User: The target is a response regulator receiver protein: MNEPKILVVEDENIVALDIKNRLKKLGYSVPSIASTGEEAIRKAEITSADLVLMDIMLKGDVDGIEAAERIRELYDIPVIYLTAYADEKILERAKLTQPYGYISKPFKEKDLRTNIEMALHKHKMEMKYTEEKNK
The starting minibinder is: SMTPAERLQQKIDYALDVLANVDDPEDIRIIYEYLLALYEKNKERAKDEDDPELKRVIEQLERKLEEIRRDHLDQ

Predicted complex (target, then binder):
């Protein structure tokens, strides 16, 4: 019952499935995959995702950085960026969104687990603080 | 650097490795469509170039696609 639900957002389907299978081996649930920023926003709510792995370089009108901002704002779901060799301007823009982490592609399963667990823990602590400050 | 045949083979090998680890019929269909797209793209390119090694890899991909369809998708 404590299996975290991870939404994978990646526009190359074979890479998305690779990530999904690696996450399942690590003990996470991957109820859905999204291939666009718009789809990611919708699926983050529908699946009740606990965390989103977001490719920075999504194609389309809503890129990964914009999608991450919207998901955080709308649903308070932590986002970790998946990043490949990206130019400095894109990385600076991503930093301004204050993500819960970054994972470089190609990645190691250890890096997936470490980053996901740190992000989930941080988010849980932030929610606990909000509840105590409380109404 | 890698030849066209080597690049295609690398992508095929990656997709087949992913296929070995999935059970969901929908995920298998996604892998099949990926491989089919690779096949169609490279077959189109091979029309313009005399590259026997690439043509051999394309033929192998065709056979693998047929195998996947029969084993996992055929109804």
């Amino acid at each position: 019952m404590n299996e975290p639900k991870i939404l994978v957002v990646e526009d190359e389907n074979i890479v998305a499935l690779d990530i999904k299978n690696r996450l399942k081996k690590l003990g996470y649930s991957v109820p859905s995959i999204a291939s666009t920023g718009e789809e990611a926003i919708r699926k983050a709510e529908i699946t009740s995702a606990d965390l989103v792995l977001m490719d920075i370089m999504l194609k389309g009108d809503v890129d990964g950085i914009e999608a991450a901002e919207r998901i955080r704002e709308l649903y308070d779901i932590p986002v970790i960026y998946l990043t490949a060799y990206a130019d400095e301007k894109i990385l600076e823009r991503a930093k301004l969104t204050q993500p819960y982490g970054y994972i470089s592609k190609p990645f190691k399963e250890k890096d997936l687990r470490t980053n996901i667990e740190m992000a989930l823990h941080k988010h849980k602590m932030e929610m606990k603080y909000t509840e105590e400050k409380n109404k | 650097s890698m030849t066209p045949a080597e690049r295609l083979q690398q992508k095929i090998d990656y997709a087949l490795d992913v296929l070995a680890n999935v059970d969901d019929p929908e995920d298998i269909r996604i892998i099949y469509e990926y491989l089919l797209a690779l096949y169609e793209k490279n077959k189109e390119r091979a029309k313009d170039e005399d590259d026997p090694e690439l043509k051999r890899v394309i033929e192998q991909l065709e056979r693998k696609l047929e195998e996947i369809r029969r084993d996992h998708l055929d109804q």
Where do they meet?

Expert: All structures and binding effects here come from prediction rather than measurement. The site centers on a target helix carrying hydrophobic Ile14 and Leu17 beside polar Asp18, Lys20, Asn21 and Lys24.

From the binder's first helix, Tyr14 lies against target Ile14 and Val15 and hydrogen-bonds to Asp18. Binder Ala15 touches target Ile14, Val18 covers Ile14, Leu17 and Asp18, and the binder's own Asn21 meets target Lys25. From the second helix, Asp27 forms a salt bridge with target Lys20, while Asp27, Ile30, Ile31 and Tyr34 together pack against target Leu17 and Ile14. This design is the incumbent, and each mutant is built on and compared with whichever design currently holds that place.

User: What happens with binder tyrosine 14 to asparagine, valine 18 to leucine and asparagine 21 to tyrosine?

Expert: Predicted affinity falls. The short binder Asn14 keeps neither the ring's packing nor its hydrogen bond to target Asp18. Binder Leu18 trades target Leu17 for Asn21, and Ile31 loses target Ile14. Binder Tyr21 adds contact with target Asn21, apparently too little to offset the thinner hydrophobic packing.

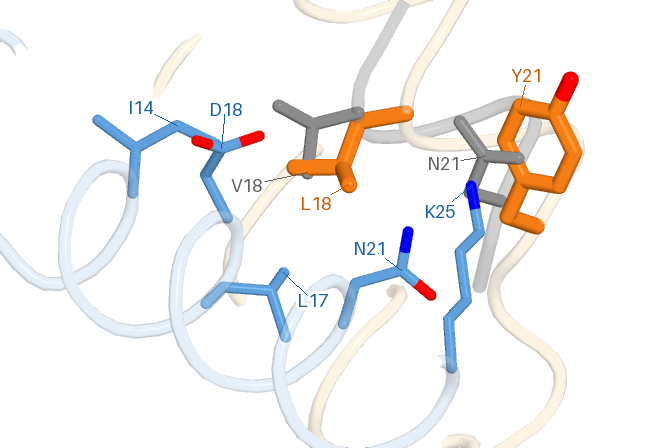
Binder valine 18 to leucine and asparagine 21 to tyrosine near target Ile14, Leu17, Asn21 and Lys25, with old side chains gray, new ones orange and target residues blue. Each close-up shows one of several predicted models, with close polar atoms joined by dashes; the text follows the consensus of the predictions, so the two can differ.

User: And valine 18 to tyrosine with isoleucine 31 to methionine?

Expert: This mutant ranks far worse, with no reliable binding geometry. Both original side chains cover target Ile14 and Leu17. A bulky ring may not fit where valine sits, though the methionine could contribute too.

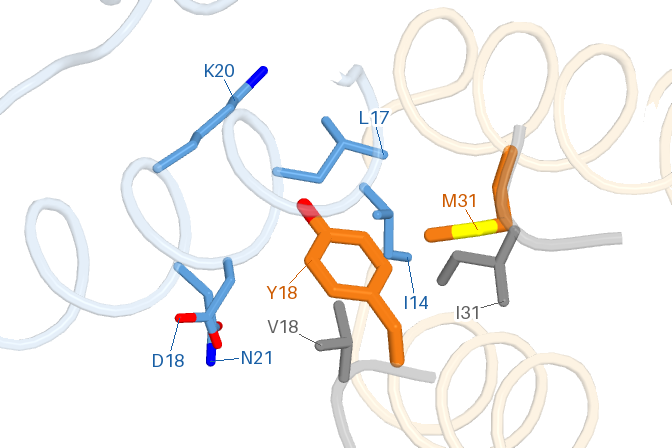
Binder valine 18 to tyrosine and isoleucine 31 to methionine near target Ile14, Leu17 and Asp18.

User: Alanine 15 to proline, valine 18 to lysine and tyrosine 34 to asparagine?

Expert: It is far less likely to bind, by the model, which cannot place it with confidence. All the replaced residues touch target Ile14. Proline tends to disrupt helices, and lysine and asparagine are poor partners for a hydrophobic surface, so any could be responsible.

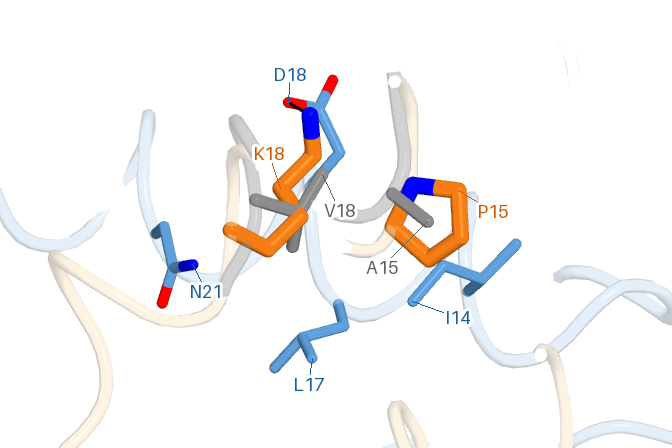
Binder valine 18 to lysine and alanine 15 to proline near target Ile14, Leu17 and Asp18.

User: What about asparagine 21 to glutamine, valine 22 to leucine and asparagine 42 to histidine?

Expert: These are expected to reduce affinity. Binder Gln21 gains a hydrogen bond to target Lys25, Leu22 in the loop only grazes target Leu17 and Asn21, and position 42 stays off the interface. Binder Ile31 loses its contact with target Ile14, which may outweigh the new bond.

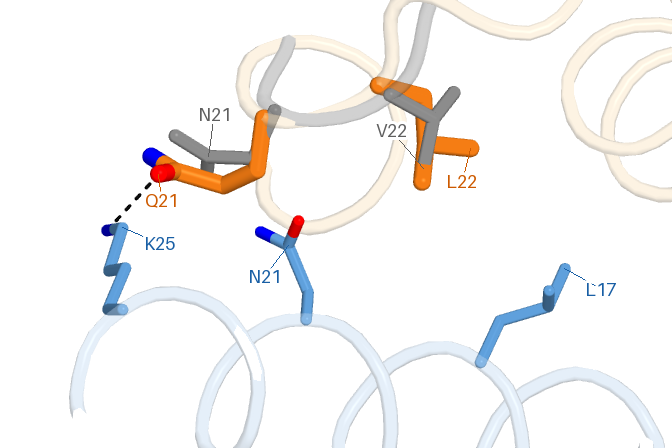
Binder asparagine 21 to glutamine and valine 22 to leucine near target Leu17, Asn21 and Lys25.

User: Valine 18 to proline, asparagine 21 to aspartate and isoleucine 31 to tyrosine?

Expert: The mutant is expected to be a weaker binder. Its Tyr31 keeps the isoleucine's contacts and hydrogen-bonds to target Asn21, and its Asp24 pairs with target Lys20. But binder Pro18 gives up the valine's packing, Asp21 leaves target Lys25, and Tyr14 loses its bond to target Asp18. The first helix's losses probably dominate.

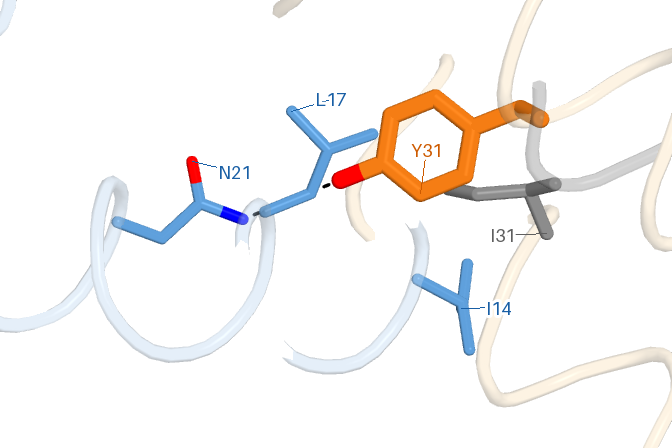
Binder isoleucine 31 to tyrosine near target Ile14, Leu17 and Asn21.

User: Asparagine 21 to glutamine, this time with glutamate 33 to aspartate?

Expert: Predicted affinity is essentially unchanged, and the incumbent stays. Binder Gln21 again hydrogen-bonds to target Lys25, while position 33 has no lasting contact either way. The bond seems worth little, perhaps because water competes for it. This also suggests that the earlier glutamine mutant's decline involves its other mutations.

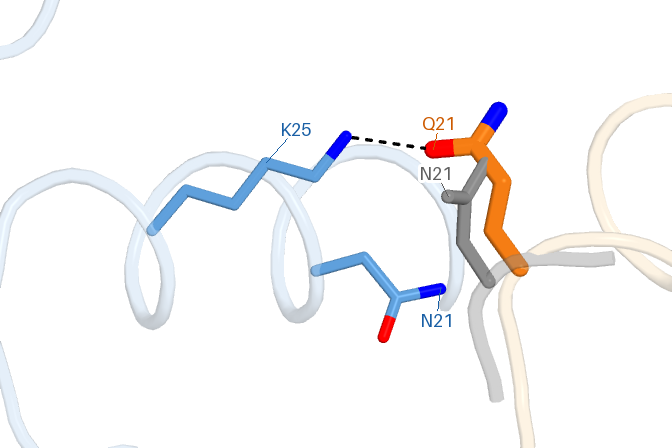
Binder asparagine 21 to glutamine near target Asn21 and Lys25.

User: Aspartate 27 to tyrosine alone?

Expert: Predicted affinity falls sharply, and no dependable complex emerges. Binder Asp27 rests on target Leu17 and pairs with Lys20. Tyrosine removes the charge and adds bulk, and either change could explain the result.

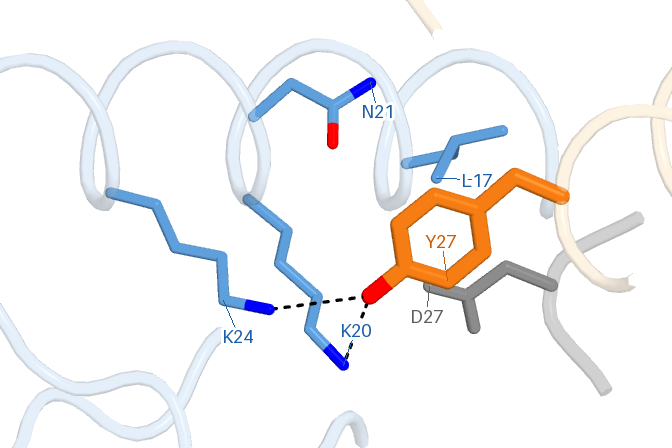
Binder aspartate 27 to tyrosine near target Leu17, Lys20 and Lys24.

User: Tyrosine 14 to aspartate, valine 18 to arginine and isoleucine 28 to serine?

Expert: It ranks far worse, and its placement is uncertain. Binder Asp14 would bring a negative charge toward target Asp18, replacing a hydrogen-bond donor, and Arg18 would put a long, charged group over target Ile14 and Leu17. Binder Ile28 has no steady target contact, though it may support the fold.

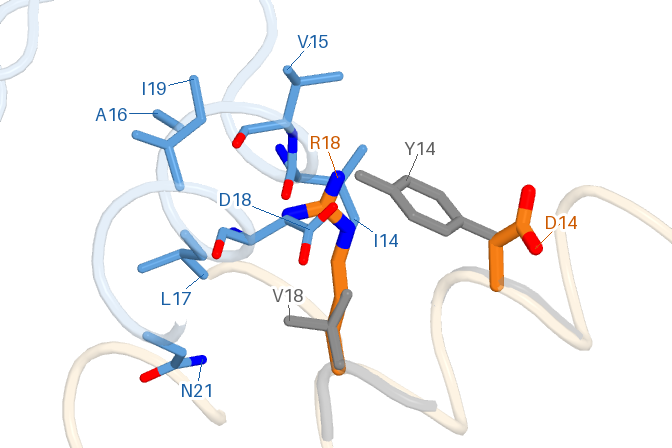
Binder valine 18 to arginine and tyrosine 14 to aspartate, overlaid on the incumbent's pose near target Ile14, Leu17 and Asp18.

User: In the loop, valine 22 to histidine and aspartate 24 to glutamine?

Expert: Binding is less likely, by the model. Where valine only brushes target Asn21, binder His22 packs against Leu17 and Asn21 and hydrogen-bonds to the Leu17 backbone. Binder Gln24, like the aspartate, holds no steady contact. These contacts don't explain the decline, though losing negative charge near the target's lysines might.

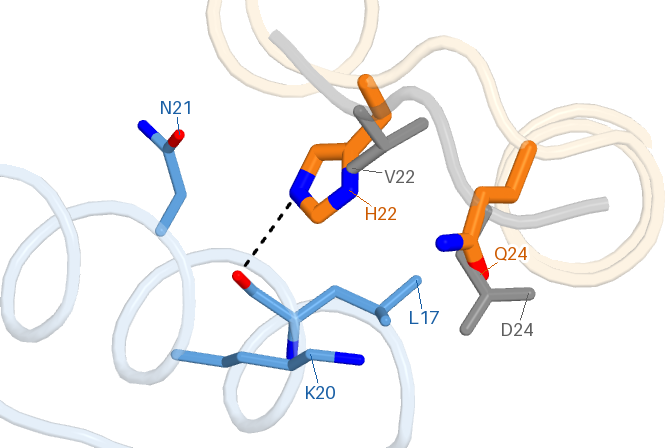
Binder valine 22 to histidine and aspartate 24 to glutamine near target Leu17, Lys20 and Asn21.

User: Valine 22 to glycine and aspartate 24 to glutamate?

Expert: Predicted affinity rises, making this the incumbent. Binder Glu24, one carbon longer than aspartate, forms salt bridges with target Lys20 and Lys24. Binder Gly22 still only brushes target Asn21, but that residue gains a backbone hydrogen bond with binder Val18 and packing from binder Asn21. Longer reach and a more flexible loop may both help.

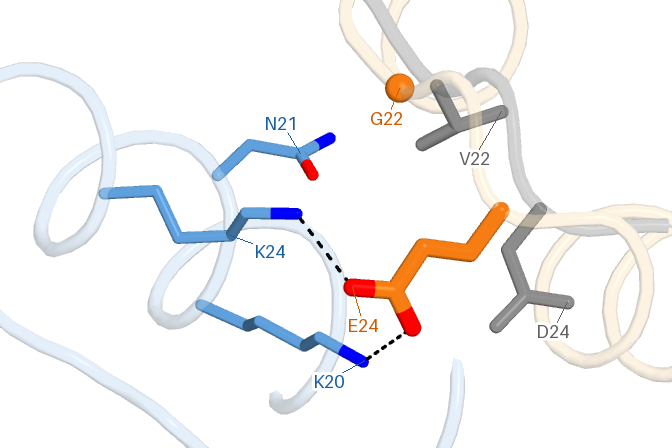
Binder aspartate 24 to glutamate and valine 22 to glycine near target Lys20, Asn21 and Lys24.

User: Tyrosine 14 to phenylalanine, alanine 15 to leucine and glycine 22 to glutamine?

Expert: Expect a much weaker binder. Lacking the hydroxyl, binder Phe14 cannot hydrogen-bond to target Asp18, and it also leaves Ile14, which binder Leu15 now covers. Binder Gln22 bonds to the target's Leu17 backbone, and binder Asp17 engages target Asn21 and Lys25. However, binder Glu24 loses its salt bridges and Val18 its backbone bond, suggesting a shift into a poorer arrangement.

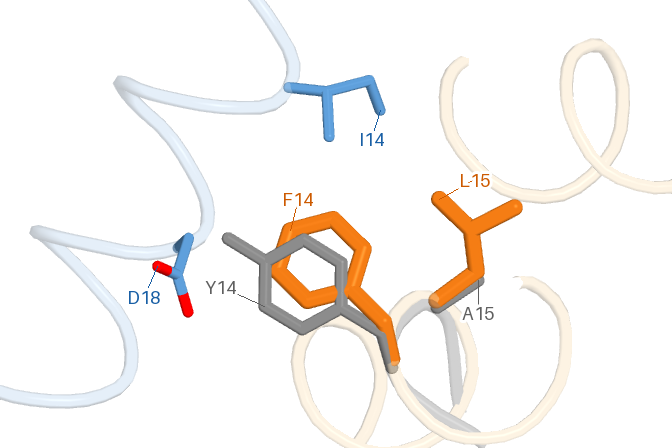
Binder tyrosine 14 to phenylalanine and alanine 15 to leucine near target Ile14 and Asp18, with the incumbent overlaid on the new pose.

User: Aspartate 27 to tyrosine together with isoleucine 31 to methionine?

Expert: The mutant ranks far worse and has no convincing docked position. It gives up binder Asp27's salt bridge to target Lys20 and alters the packing on Ile14 and Leu17. The tyrosine alone does similar damage in the starting design, so this says little about methionine.

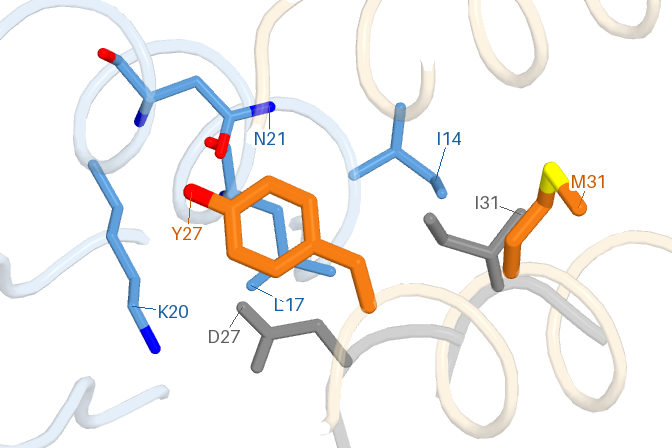
Binder aspartate 27 to tyrosine and isoleucine 31 to methionine, overlaid on the incumbent's pose near target Ile14, Leu17 and Lys20.

User: Isoleucine 31 to alanine, tyrosine 34 to tryptophan and aspartate 50 to glycine?

Expert: These are expected to enhance affinity, and all carry into the new incumbent. Binder Trp34 keeps the packing on target Ile14 and adds a hydrogen bond to Glu12, in a target loop. Binder Ala31 withdraws almost entirely from target Ile14 and Leu17, perhaps making room for the larger ring a helical turn away. Binder position 50 stays off the interface. The credit cannot be divided among them.

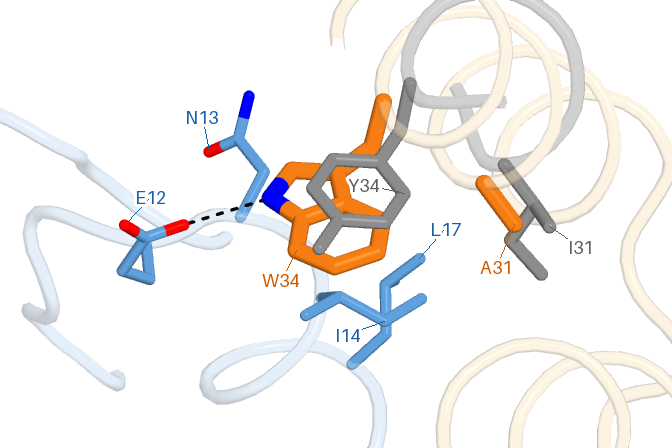
Binder tyrosine 34 to tryptophan and isoleucine 31 to alanine near target Glu12, Ile14 and Leu17.

User: Glycine 22 to isoleucine alone?

Expert: It is more likely to bind, by the model, and becomes the incumbent. Glycine merely skims target Asn21, whereas binder Ile22 packs against Leu17, plausibly burying more hydrophobic surface. Contact there is no guarantee, since the His22 mutant also reaches Leu17 yet ranks worse, albeit with another mutation present.

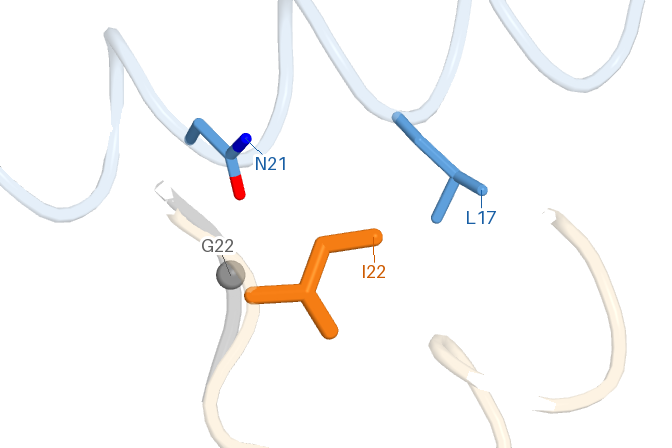
Binder glycine 22 to isoleucine near target Leu17 and Asn21.

User: Tyrosine 14 to asparagine and aspartate 27 to valine?

Expert: Predicted affinity falls steeply, with no trustworthy binding mode. Binder Asn14 is probably too short to replace the tyrosine against target Ile14 and Asp18, and Val27 cannot form a salt bridge with target Lys20. Both helices likely lose an anchor.

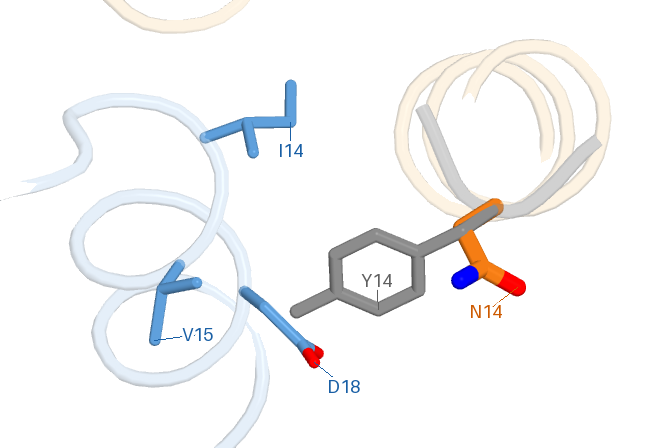
Binder tyrosine 14 to asparagine, overlaid on the incumbent's pose near target Ile14, Val15 and Asp18.

User: Valine 18 to phenylalanine, aspartate 23 to tyrosine and glutamate 24 to asparagine?

Expert: This ranks far worse, and the model settles on no clear complex. In the incumbent, binder Asp23 pairs with target Lys24, and Glu24 with Lys20 and Lys24. Neutral replacements cannot keep those salt bridges, and binder Phe18 may crowd target Ile14, Leu17 and Asp18.

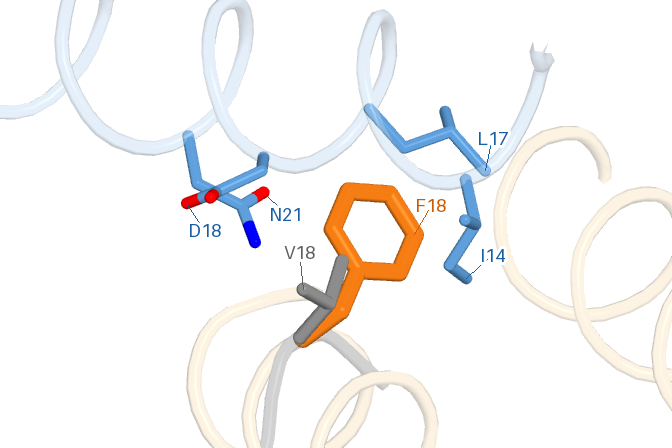
Binder valine 18 to phenylalanine, overlaid on the incumbent's pose near target Ile14, Leu17 and Asp18.

User: Which design is best overall?

Expert: The Ile22 mutant: SMTPAERLQQKIDYALDVLANIDEPEDIRIAYEWLLALYEKNKERAKDEGDPELKRVIEQLERKLEEIRRDHLDQ
It differs from the start by valine 22 to isoleucine, aspartate 24 to glutamate, isoleucine 31 to alanine, tyrosine 34 to tryptophan and aspartate 50 to glycine. It ranks far better than the start, with a confidently predicted interface.

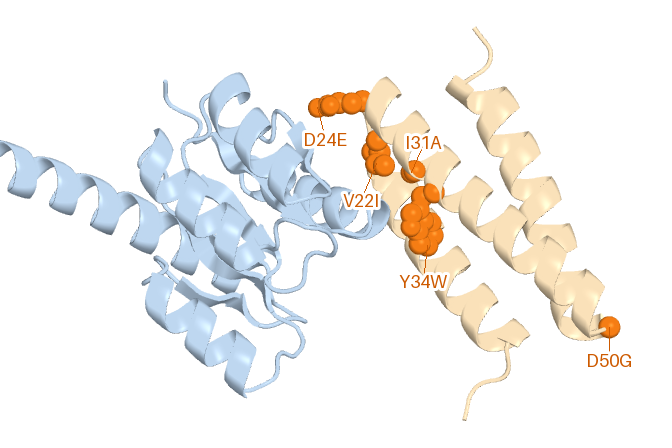
The final complex, with the target pale blue, the binder pale orange and side chains that differ from the start as orange spheres.

User: What does this target want from a binder?

Expert: The predictions favor hydrophobic cover for target Ile14 and Leu17, from binder Ala15, compact Val18, Ile22 and Ile30. They favor aromatic hydrogen-bond donors alongside it: binder Tyr14 for target Asp18, and Trp34, accompanied by small Ala31, for target Glu12. They also favor acidic side chains at binder positions 23, 24 and 27, facing target Lys20 and Lys24.

They disfavor tyrosine at binder position 27. Every mutant replacing binder Tyr14 or Val18, or neutralizing position 24, also ranks worse, though always with other mutations present. Avoid bulk or charge at position 18, and avoid giving up central packing or those salt bridges for extra hydrogen bonds at the edge.